Mutating a nanobody against the sensor histidine kinase TmoS

The target was the sensor histidine kinase TmoS from Planctomycetia, possibly a single domain of it: MSAIDLPMIKLPAPAPKSRRAKHEVLWVDDDPNLTAAYARRLLRRSFHVTPASDGMQGYWLTLMNRPDVIVTDLRMPRWEGQDLLECLQENQATAGIPTIVLSGYANQAKGYGLAAKNVVAVLQKPVDFKVLEAVLRRCVS

Starting nanobody, numbered sequentially along the chain rather than by an antibody scheme: QVQLVESGGGLVQAGGSLRLSCAASGSDLSEKVVGWYRQAPGKQRELVAAINSRDNTLYADSVKGRFTLSRDNAKNTVYLQMNSLKPEDTAVYYCNVPDVYNYWGQGTQVTVSS

A model of the two together, with the target as the first chain:
């Protein structure tokens, strides 16, 4: 129960948010080559991707550098994506960040167990880049 | 390519101090989040402390008040000053920098004897 064991970490008073030249995406996925491939394409579309290899790192990075949008895989060796979603929703500092879920099991992700308000889309893997970019644009507009 | 080299680990008696260093090449640490993680035998890797590009820091509750992060941008190095060390601080300590890939150092062993 990794989400239950994570202490609620309060962020220090945040530095003033400056205008960003690029939209900040946190990508939580245990496949580093896939993440890097999307990151390269997204950079050309004004999205900067920061990788996280599991939900614990994803949560920690969210607290340190609040992203504009989170993309997370549902299945990971430690801290599954559902555990991450629960932690994000329970912390006021992170509950408002739009989150996109990637899943190889669309029916599992769509109807079963996902109740988080900040999940704005569930996309089935493999994800069409045009679809991904369109959803990301809606999250940051 | 990004390379991270941790140093400063060793054996110390309880109550002692160590300073860990994470030196980087191929990545400008002044613009990144730098994290220190640790892993004790049989346990999951856990975050210890992190510093972002604006020098905001975050510490795990178990180390708060005893450990201090600092940055030397001229040397492209982040330091973890560990004071009042306890046997439960015994672990391999890893430096982490999320950049294009999620980069990790090789780790440095810290052993605190009672």
């Amino acid at each position: 129960m990794s989400a239950i064991d994570l202490p609620m970490i309060k962020l220090p008073a945040p530095a003033p948010k400056s205008r960003r030249a690029k939209h900040e995406v946190l990508w939580v996925d245990d496949d580093p080559n896939l993440t890097a491939a999307y990151a390269r394409r997204l950079l050309r579309r004004s999205f900067h991707v920061t990788p996280a290899s599991d939900g614990m790192q994803g949560y920690w990075l969210t607290l340190m550098n609040r992203p504009d949008v989170i993309v997370t895989d549902l299945r990971m060796p430690r801290w599954e994506g559902q555990d991450l979603l629960e932690c994000l929703q329970e912390n006021q500092a992170t509950a408002g960040i739009p989150t996109i879920v990637l899943s190889g099991y669309a029916n599992q992700a769509k109807g079963y167990g996902l109740a988080a308000k900040n999940v704005v889309a569930v996309l089935q893997k493999p994800v069409d880049f045009k679809v991904l970019e369109a959803v990301l644009r809606r999250c940051v507009s | 390519q990004v390379q991270l080299v941790e140093s400063g680990g060793g054996l110390v008696q309880a109550g002692g101090s160590l300073r860990l260093s994470c030196a980087a090449s191929g990545s400008d640490l002044s613009e990144k989040v730098v994290g220190w993680y640790r892993q004790a035998p049989g346990k999951q890797r856990e975050l210890v402390a992190a510093i972002n590009s604006r020098d905001n820091t975050l510490y795990a509750d178990s180390v708060k008040g005893r450990f201090t992060l600092s940055r030397d941008n001229a040397k492209n190095t982040v330091y973890l000053q560990m004071n009042s060390l306890k046997p439960e601080d015994t672990a391999v300590y890893y430096c982490n920098v999320p950049d294009v890939y999620n980069y990790w150092g090789q780790g440095t062993q810290v052993t605190v004897s009672s």

Every structure and outcome here came from a prediction, and none from an experiment.

Mutant 1. The nanobody's Asn52 (CDR2) went to Tyr, and its Asn96 (CDR3) to Met. Asn52 had rested against the target's Met64 and hydrogen bonded to both the Met64 backbone and Asn65, while Asn96 had bonded to the target's Gln57. Predicted binding fell sharply, and no reliable complex emerged. Replacing two small amides with larger, greasier side chains may have cost both fit and hydrogen bonds, but the blame could not be divided.

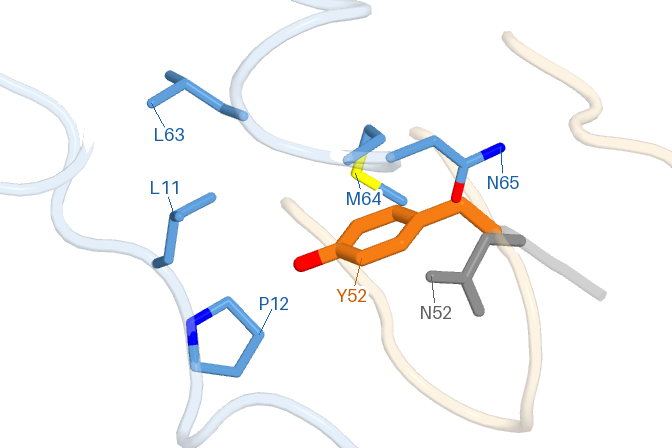
Asn52 to Tyr, overlaid on the earlier pose near target Leu63, Met64 and Asn65, with the old side chain gray, the new one orange and target residues blue. Only one of the repeated predictions is pictured each time, with dashes for its possible hydrogen bonds; the text follows the consensus of the predictions, so the two can differ.

Mutant 2. Asn96, the partner of the target's helical Gln57, was changed to Asp in the starting design. This mutation was predicted to loosen binding, and the pose became uncertain. Asp has nearly the shape of Asn, so the likely trouble was the added charge or the loss of the amide's hydrogen bond donor.

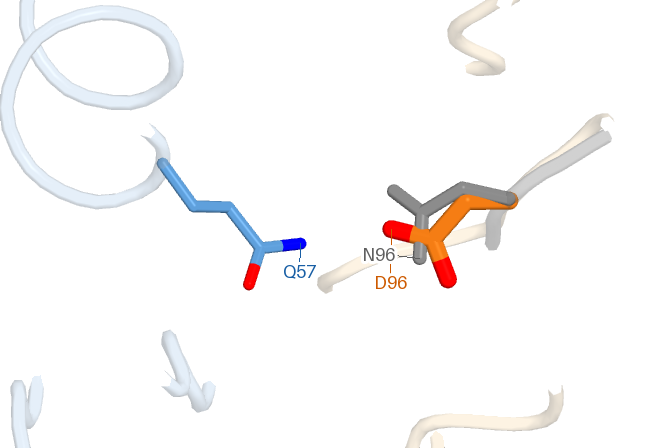
Asn96 to Asp, overlaid on the earlier pose beside target Gln57.

Mutant 3. Val100 in CDR3, which had only grazed the target's Ala36 and Pro51, became Lys. The mutant was expected to fall short of the starting design, and it could not be placed with confidence. A long cation may have been a poor match for that nonpolar spot, particularly with the target's Arg40 nearby.

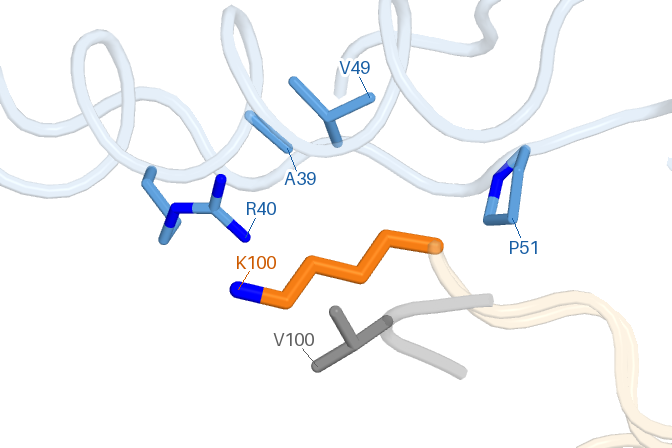
Val100 to Lys, overlaid on the earlier pose among target Ala39, Arg40, Val49 and Pro51.

Mutant 4. Tyr101 in CDR3, which had leaned on Ala36 in a target helix, became Ile. Modelled binding was stronger, and this became the working design. Ile kept the Ala36 contact, and new ones appeared elsewhere: the nanobody's Tyr37 hydrogen bonded to Gln57, its Leu47 reached Met56, and its Asp99 bonded to His48. A compact hydrophobe probably suited the small alanine surface and let the whole nanobody settle better.

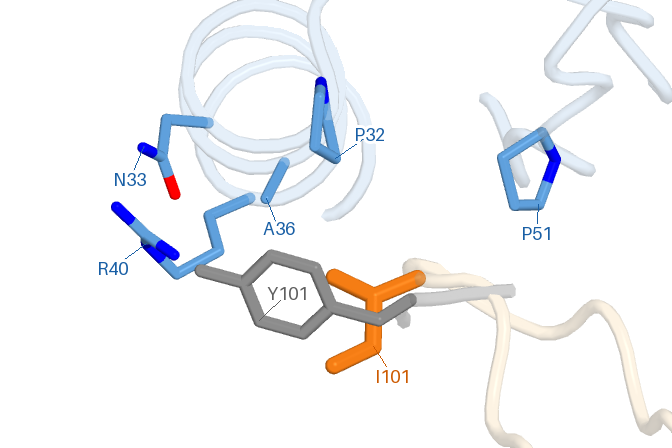
Tyr101 to Ile, with target Asn33, Ala36, Arg40 and Pro51.

Mutant 5. Asn52 went to Val. In the working design, Asn52 lay against the target's Met64 and hydrogen bonded to its backbone. The swap badly impaired predicted binding and left no dependable pose. Val is similar in size, but it branches close to the backbone and has no polar group, so it may have fitted awkwardly beside the exposed main chain of Met64.

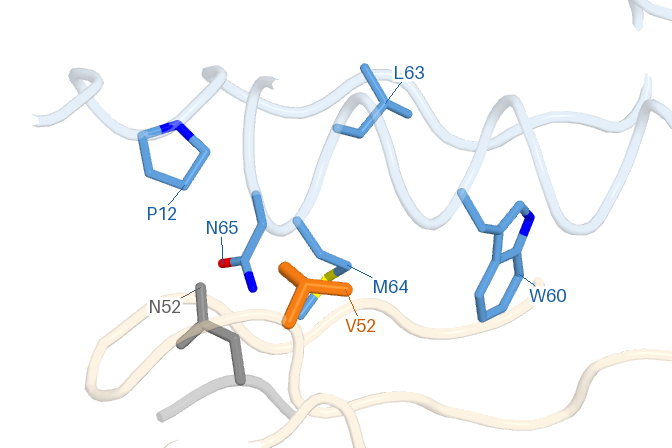
Asn52 to Val, overlaid on the earlier pose near target Leu63, Met64 and Asn65.

Mutant 6. Two CDR2 neighbors changed, Leu58 to Val and Tyr59 to Trp. Leu58 had nestled against the target's Ile9, Trp60 and Met64, whereas Tyr59 had just brushed Pro7 and Trp60. The computed result was a large loss, with the binding geometry unresolved. Shortening the leucine plausibly pulled it away from a hydrophobic patch, although the bulkier Trp could also have contributed.

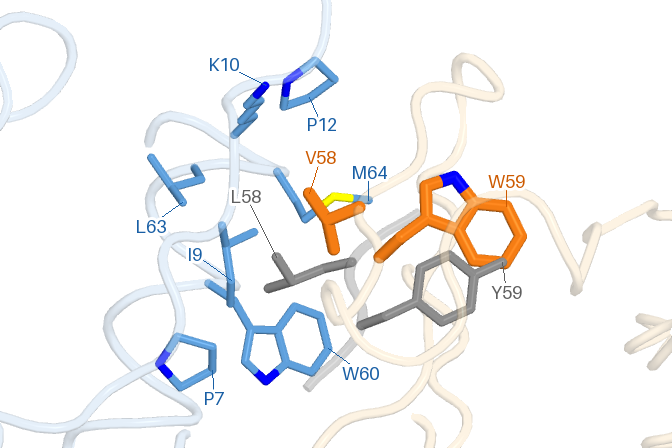
Leu58 to Val and Tyr59 to Trp, with target Pro7, Ile9, Trp60 and Met64.

Mutant 7. Ile101, sitting on the target's Ala36, became Thr. This was predicted to weaken binding greatly, and no convincing complex formed. Thr keeps the branching of Ile but is shorter and carries a hydroxyl, which suggested that the position needed enough nonpolar surface to cover Ala36.

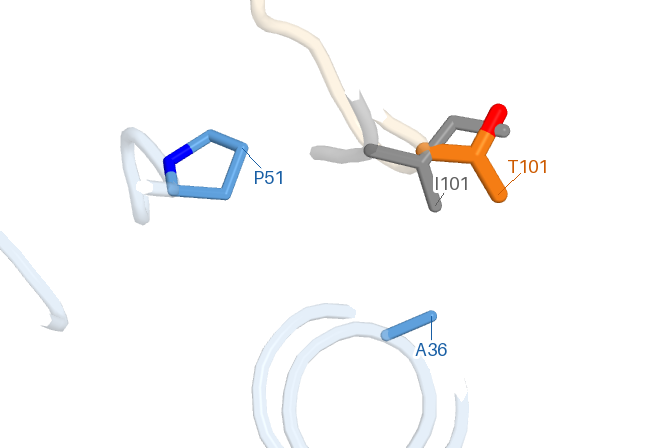
Ile101 to Thr, overlaid on the earlier pose beside target Ala36 and Pro51.

Mutant 8. Thr57 in CDR2 went to Tyr, and Pro98 in CDR3 to Ser. Thr57 had made only glancing contact with the target's Met64, but Pro98 had fitted against Thr50 and Pro51 on a strand and Leu61 on a helix. The mutant was expected to bind far less well than the working design, and its placement was unreliable. Losing the proline's packing and stiffness seemed the likelier cause, though the two mutations were not separated.

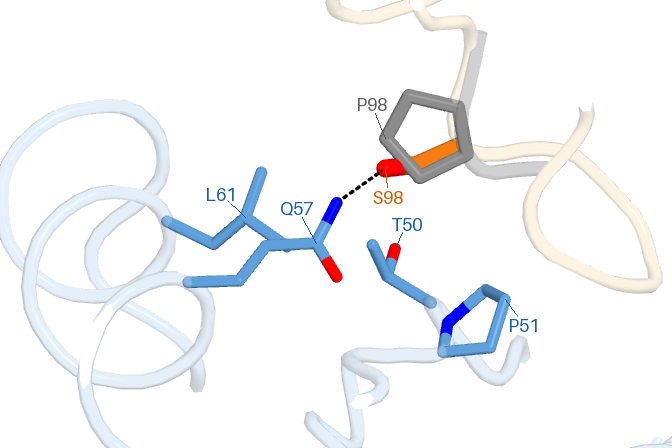
Pro98 to Ser, with target Thr50, Pro51, Gln57 and Leu61.

Mutant 9. Asn52 and Asn56, both in CDR2, each became Val. Asn52 had held the target's Met64 by packing and a hydrogen bond to the backbone, and Asn56 had touched Pro12 in a target loop. Modelled binding was much weaker, without a trustworthy pose. Val52 alone had already caused a large drop, so this said little about position 56.

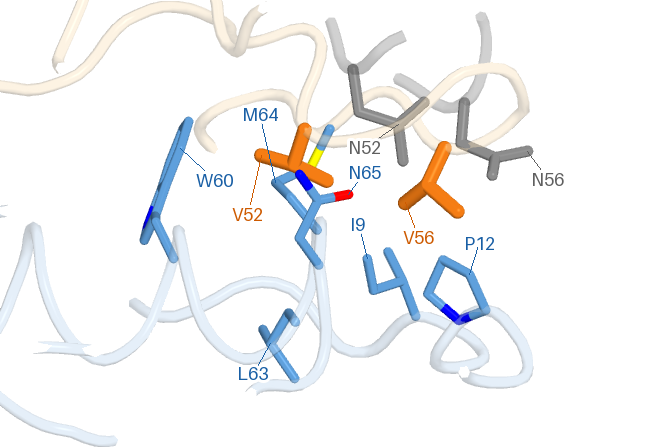
Asn52 to Val and Asn56 to Val, overlaid on the earlier pose near target Pro12, Met64 and Asn65.

Mutant 10. Pro98, lodged against the target's Thr50, Pro51 and Leu61, was changed to Val. The swap reduced predicted binding and left the docking in doubt. Since Val is nonpolar and about the same size, hydrophobicity was apparently not enough. The proline ring probably supplied a particular shape or held CDR3 in a useful bend.

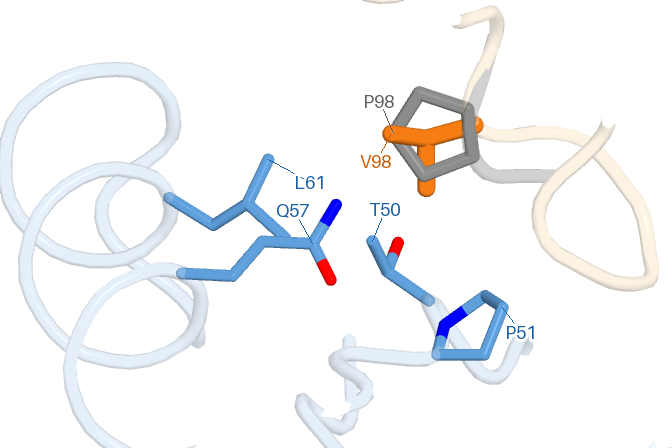
Pro98 to Val, with target Thr50, Pro51, Gln57 and Leu61.

Mutant 11. Asn52 went to Leu, and Asp99 in CDR3 to Val. They had hydrogen bonded to the target's Met64 backbone and to His48 on a strand, respectively. Computed binding dropped steeply, and the complex was poorly defined. Neither replacement side chain could hydrogen bond, so polar groups on the target may have been left without partners at either site.

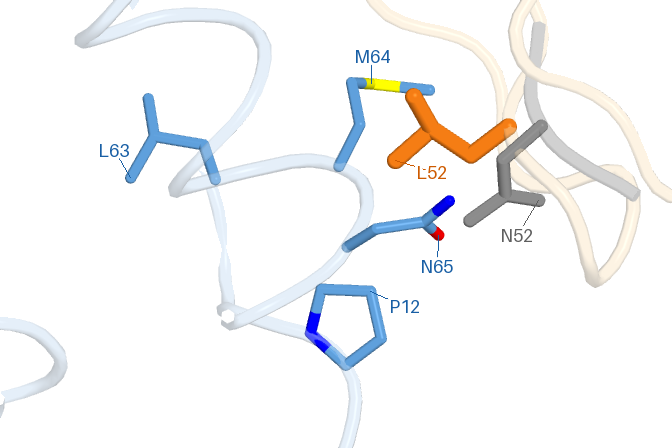
Asn52 to Leu, overlaid on the earlier pose near target Pro12, Met64 and Asn65.

Mutant 12. Glu31 in CDR1 became Met, and Leu58 became Ala. Glu31 had made no consistent contact, while Leu58 had covered the target's Ile9, Trp60 and Met64. Together they were predicted to loosen binding severely, and no firm pose was found. As with Val58, a smaller side chain probably left the hydrophobic patch uncovered, though a second mutation again clouded the comparison.

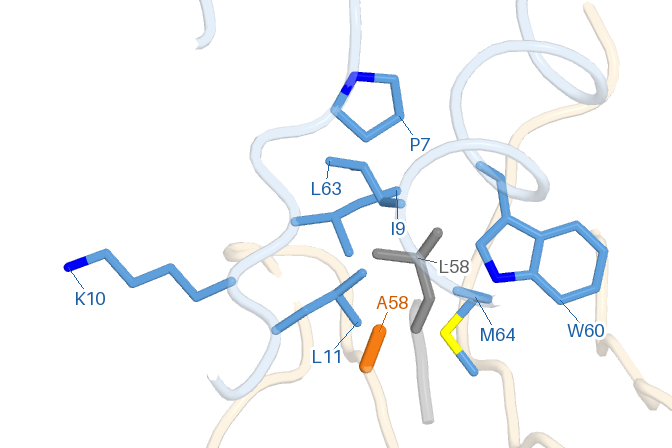
Leu58 to Ala, with target Ile9, Trp60, Leu63 and Met64.

Mutant 13. Asn56, which had touched the target's Pro12, went to Gly, and Ile101, on Ala36, went to Arg. The mutant was expected to trail the working design. Gly56 only skimmed Met64. Arg101 still lay on Ala36 but brought its charge close to the target's Arg40, and the bond from the nanobody's Tyr37 to Gln57 disappeared. Repulsion between the arginines was a reasonable explanation, although the glycine may have shared the cost.

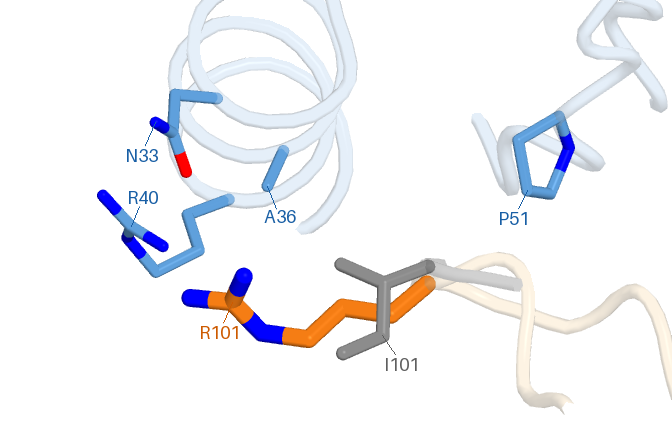
Ile101 to Arg, with target Asn33, Ala36, Arg40 and Pro51.

Mutant 14. Asn52 went to Lys and Asp99 to Tyr, replacing the hydrogen bond partners of the target's Met64 backbone and His48. Modelled binding was far below that of the working design, and the nanobody had no well-defined position. Both replacements can form hydrogen bonds, but they are much longer and may have overshot their partners or crowded the interface.

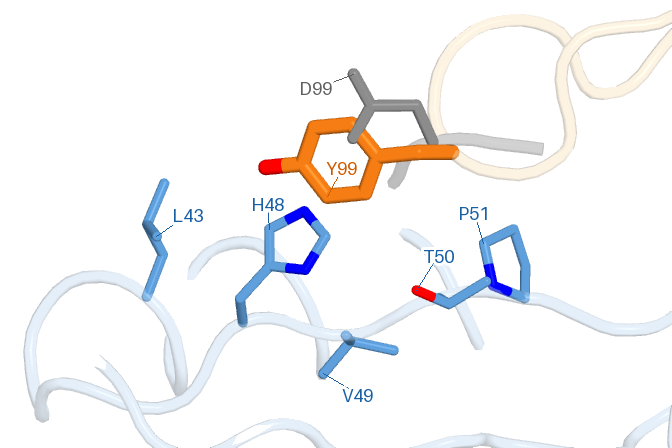
Asp99 to Tyr, overlaid on the earlier pose near target His48, Val49 and Thr50.

Mutant 15. Tyr59 became Leu, and Asn102 in CDR3 became Tyr. Tyr59 had lightly touched the target's Pro7 and Trp60, while Asn102 had sat against Pro51 and hydrogen bonded to Gln57. The pair cut predicted binding heavily and gave no credible pose. I suspected position 102, where a large ring would struggle to reproduce the short amide's bond, but neither mutation was tested alone.

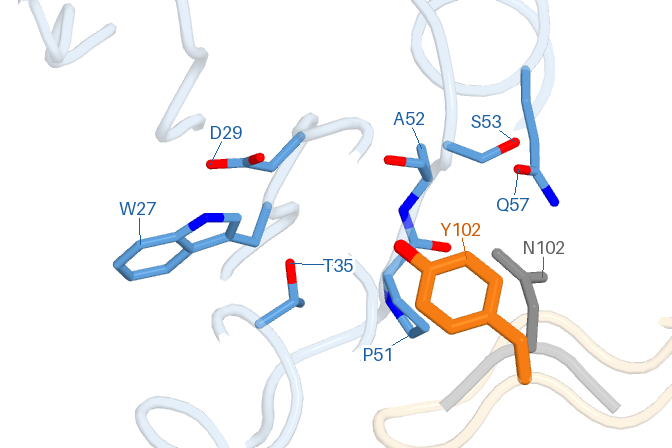
Asn102 to Tyr, overlaid on the earlier pose near target Pro51, Ser53 and Gln57.

Mutant 16. Gly35 in CDR1 went to Glu, and Tyr59 to His. Gly35 had made no lasting contact, and Tyr59 had only grazed the target's Pro7 and Trp60. Computed binding increased, and both mutations entered the working design. Glu35 reached the target's Gln57, packing against it and forming a hydrogen bond, while the bond from the nanobody's Asn96 to Gln57 was lost. His59 just brushed Trp60. Glu35 looked like the main contributor, filling empty space with a hydrogen bond acceptor, but it was never isolated.

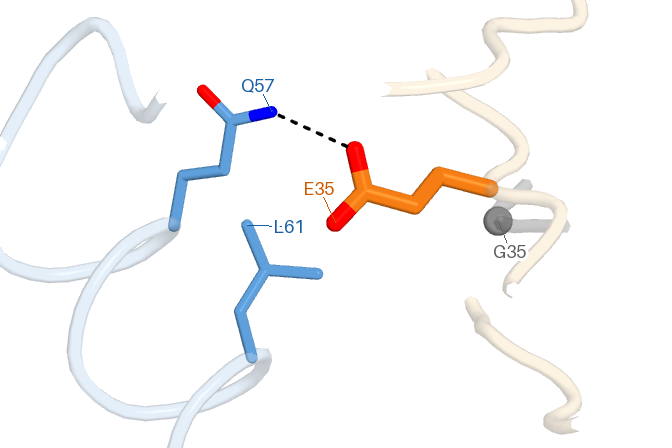
Gly35 to Glu, with target Gln57 and Leu61.

Mutant 17. Asn56, now only in light contact with the target's Pro12 and Met64, became Asp. The mutation was predicted to tighten binding and was carried into the working design. Asp56 made the same faint contacts, and a backbone hydrogen bond between the nanobody's Arg45 and the target's Arg78 vanished. The contacts did not explain the gain.

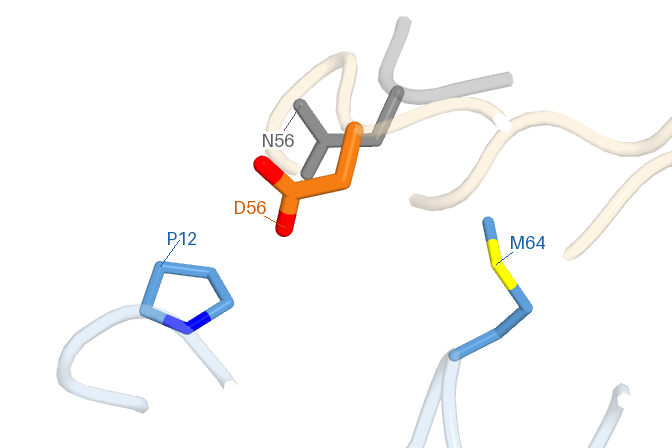
Asn56 to Asp, with target Pro12 and Met64.

Mutant 18. Asn52, still resting on the target's Met64 and bonded to its backbone, went to Ser. The mutant was expected to bind about as well as the working design, which kept Asn. Ser stayed against Met64 without the hydrogen bond, so that bond appeared dispensable, at least in this background. Set beside Val, Leu, Tyr and Lys, the result suggested that a small polar side chain mattered more than the bond itself.

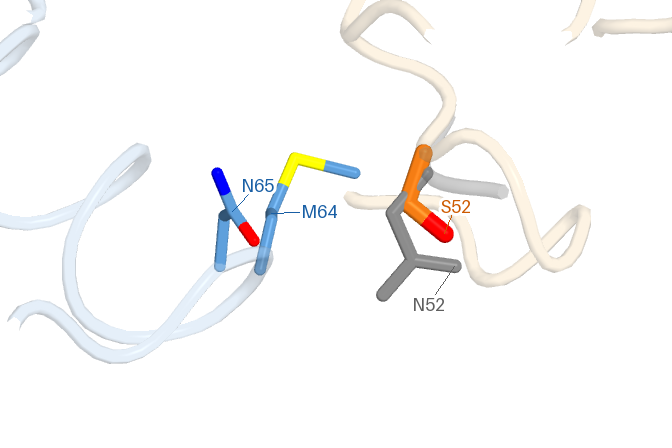
Asn52 to Ser, with target Met64 and Asn65.

The best design was mutant 17, carrying Gly35 to Glu, Asn56 to Asp, Tyr59 to His and Tyr101 to Ile. It had a confidently modelled interface and was predicted to bind far better than the starting nanobody.

Final sequence: QVQLVESGGGLVQAGGSLRLSCAASGSDLSEKVVEWYRQAPGKQRELVAAINSRDDTLHADSVKGRFTLSRDNAKNTVYLQMNSLKPEDTAVYYCNVPDVINYWGQGTQVTVSS

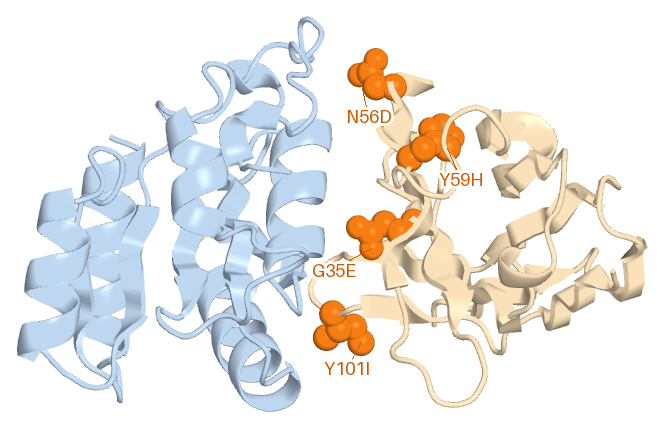
The whole final complex, with the target pale blue, the nanobody pale orange and the side chains that differ from the start as orange spheres.

The predictions favored a binder that covered the target's helical face with hydrophobic side chains and surrounded its Gln57 with hydrogen bond partners. The nanobody's Val33, Leu47, Ala50 and Leu58 together covered Met56, Trp60, Leu61, Leu63 and Met64, while its Glu35, Tyr37 and Asn102 bonded to Gln57. In CDR2, Asn52 and Arg54 bonded to the Met64 backbone. Position 52 did best with a small polar residue, Asn or Ser, and position 56 preferred Asp for unclear reasons. In CDR3, the favored arrangement had Pro98 against the target's Thr50, Pro51 and Leu61, Asp99 bonded to His48, the Val100 backbone paired with that of Val49, and an aliphatic Ile101 on Ala36.

The predictions argued against Val at 52, Asp at 96, Val in place of Pro98, Lys at 100 and Thr at 101, each of which was tested alone. With less certainty, since the evidence came from double mutants, they also disfavored larger residues at 52, shrinking Leu58, replacing Asp99 or Asn102 with nonpolar or aromatic side chains, and putting a positive charge at 101 beside the target's Arg40.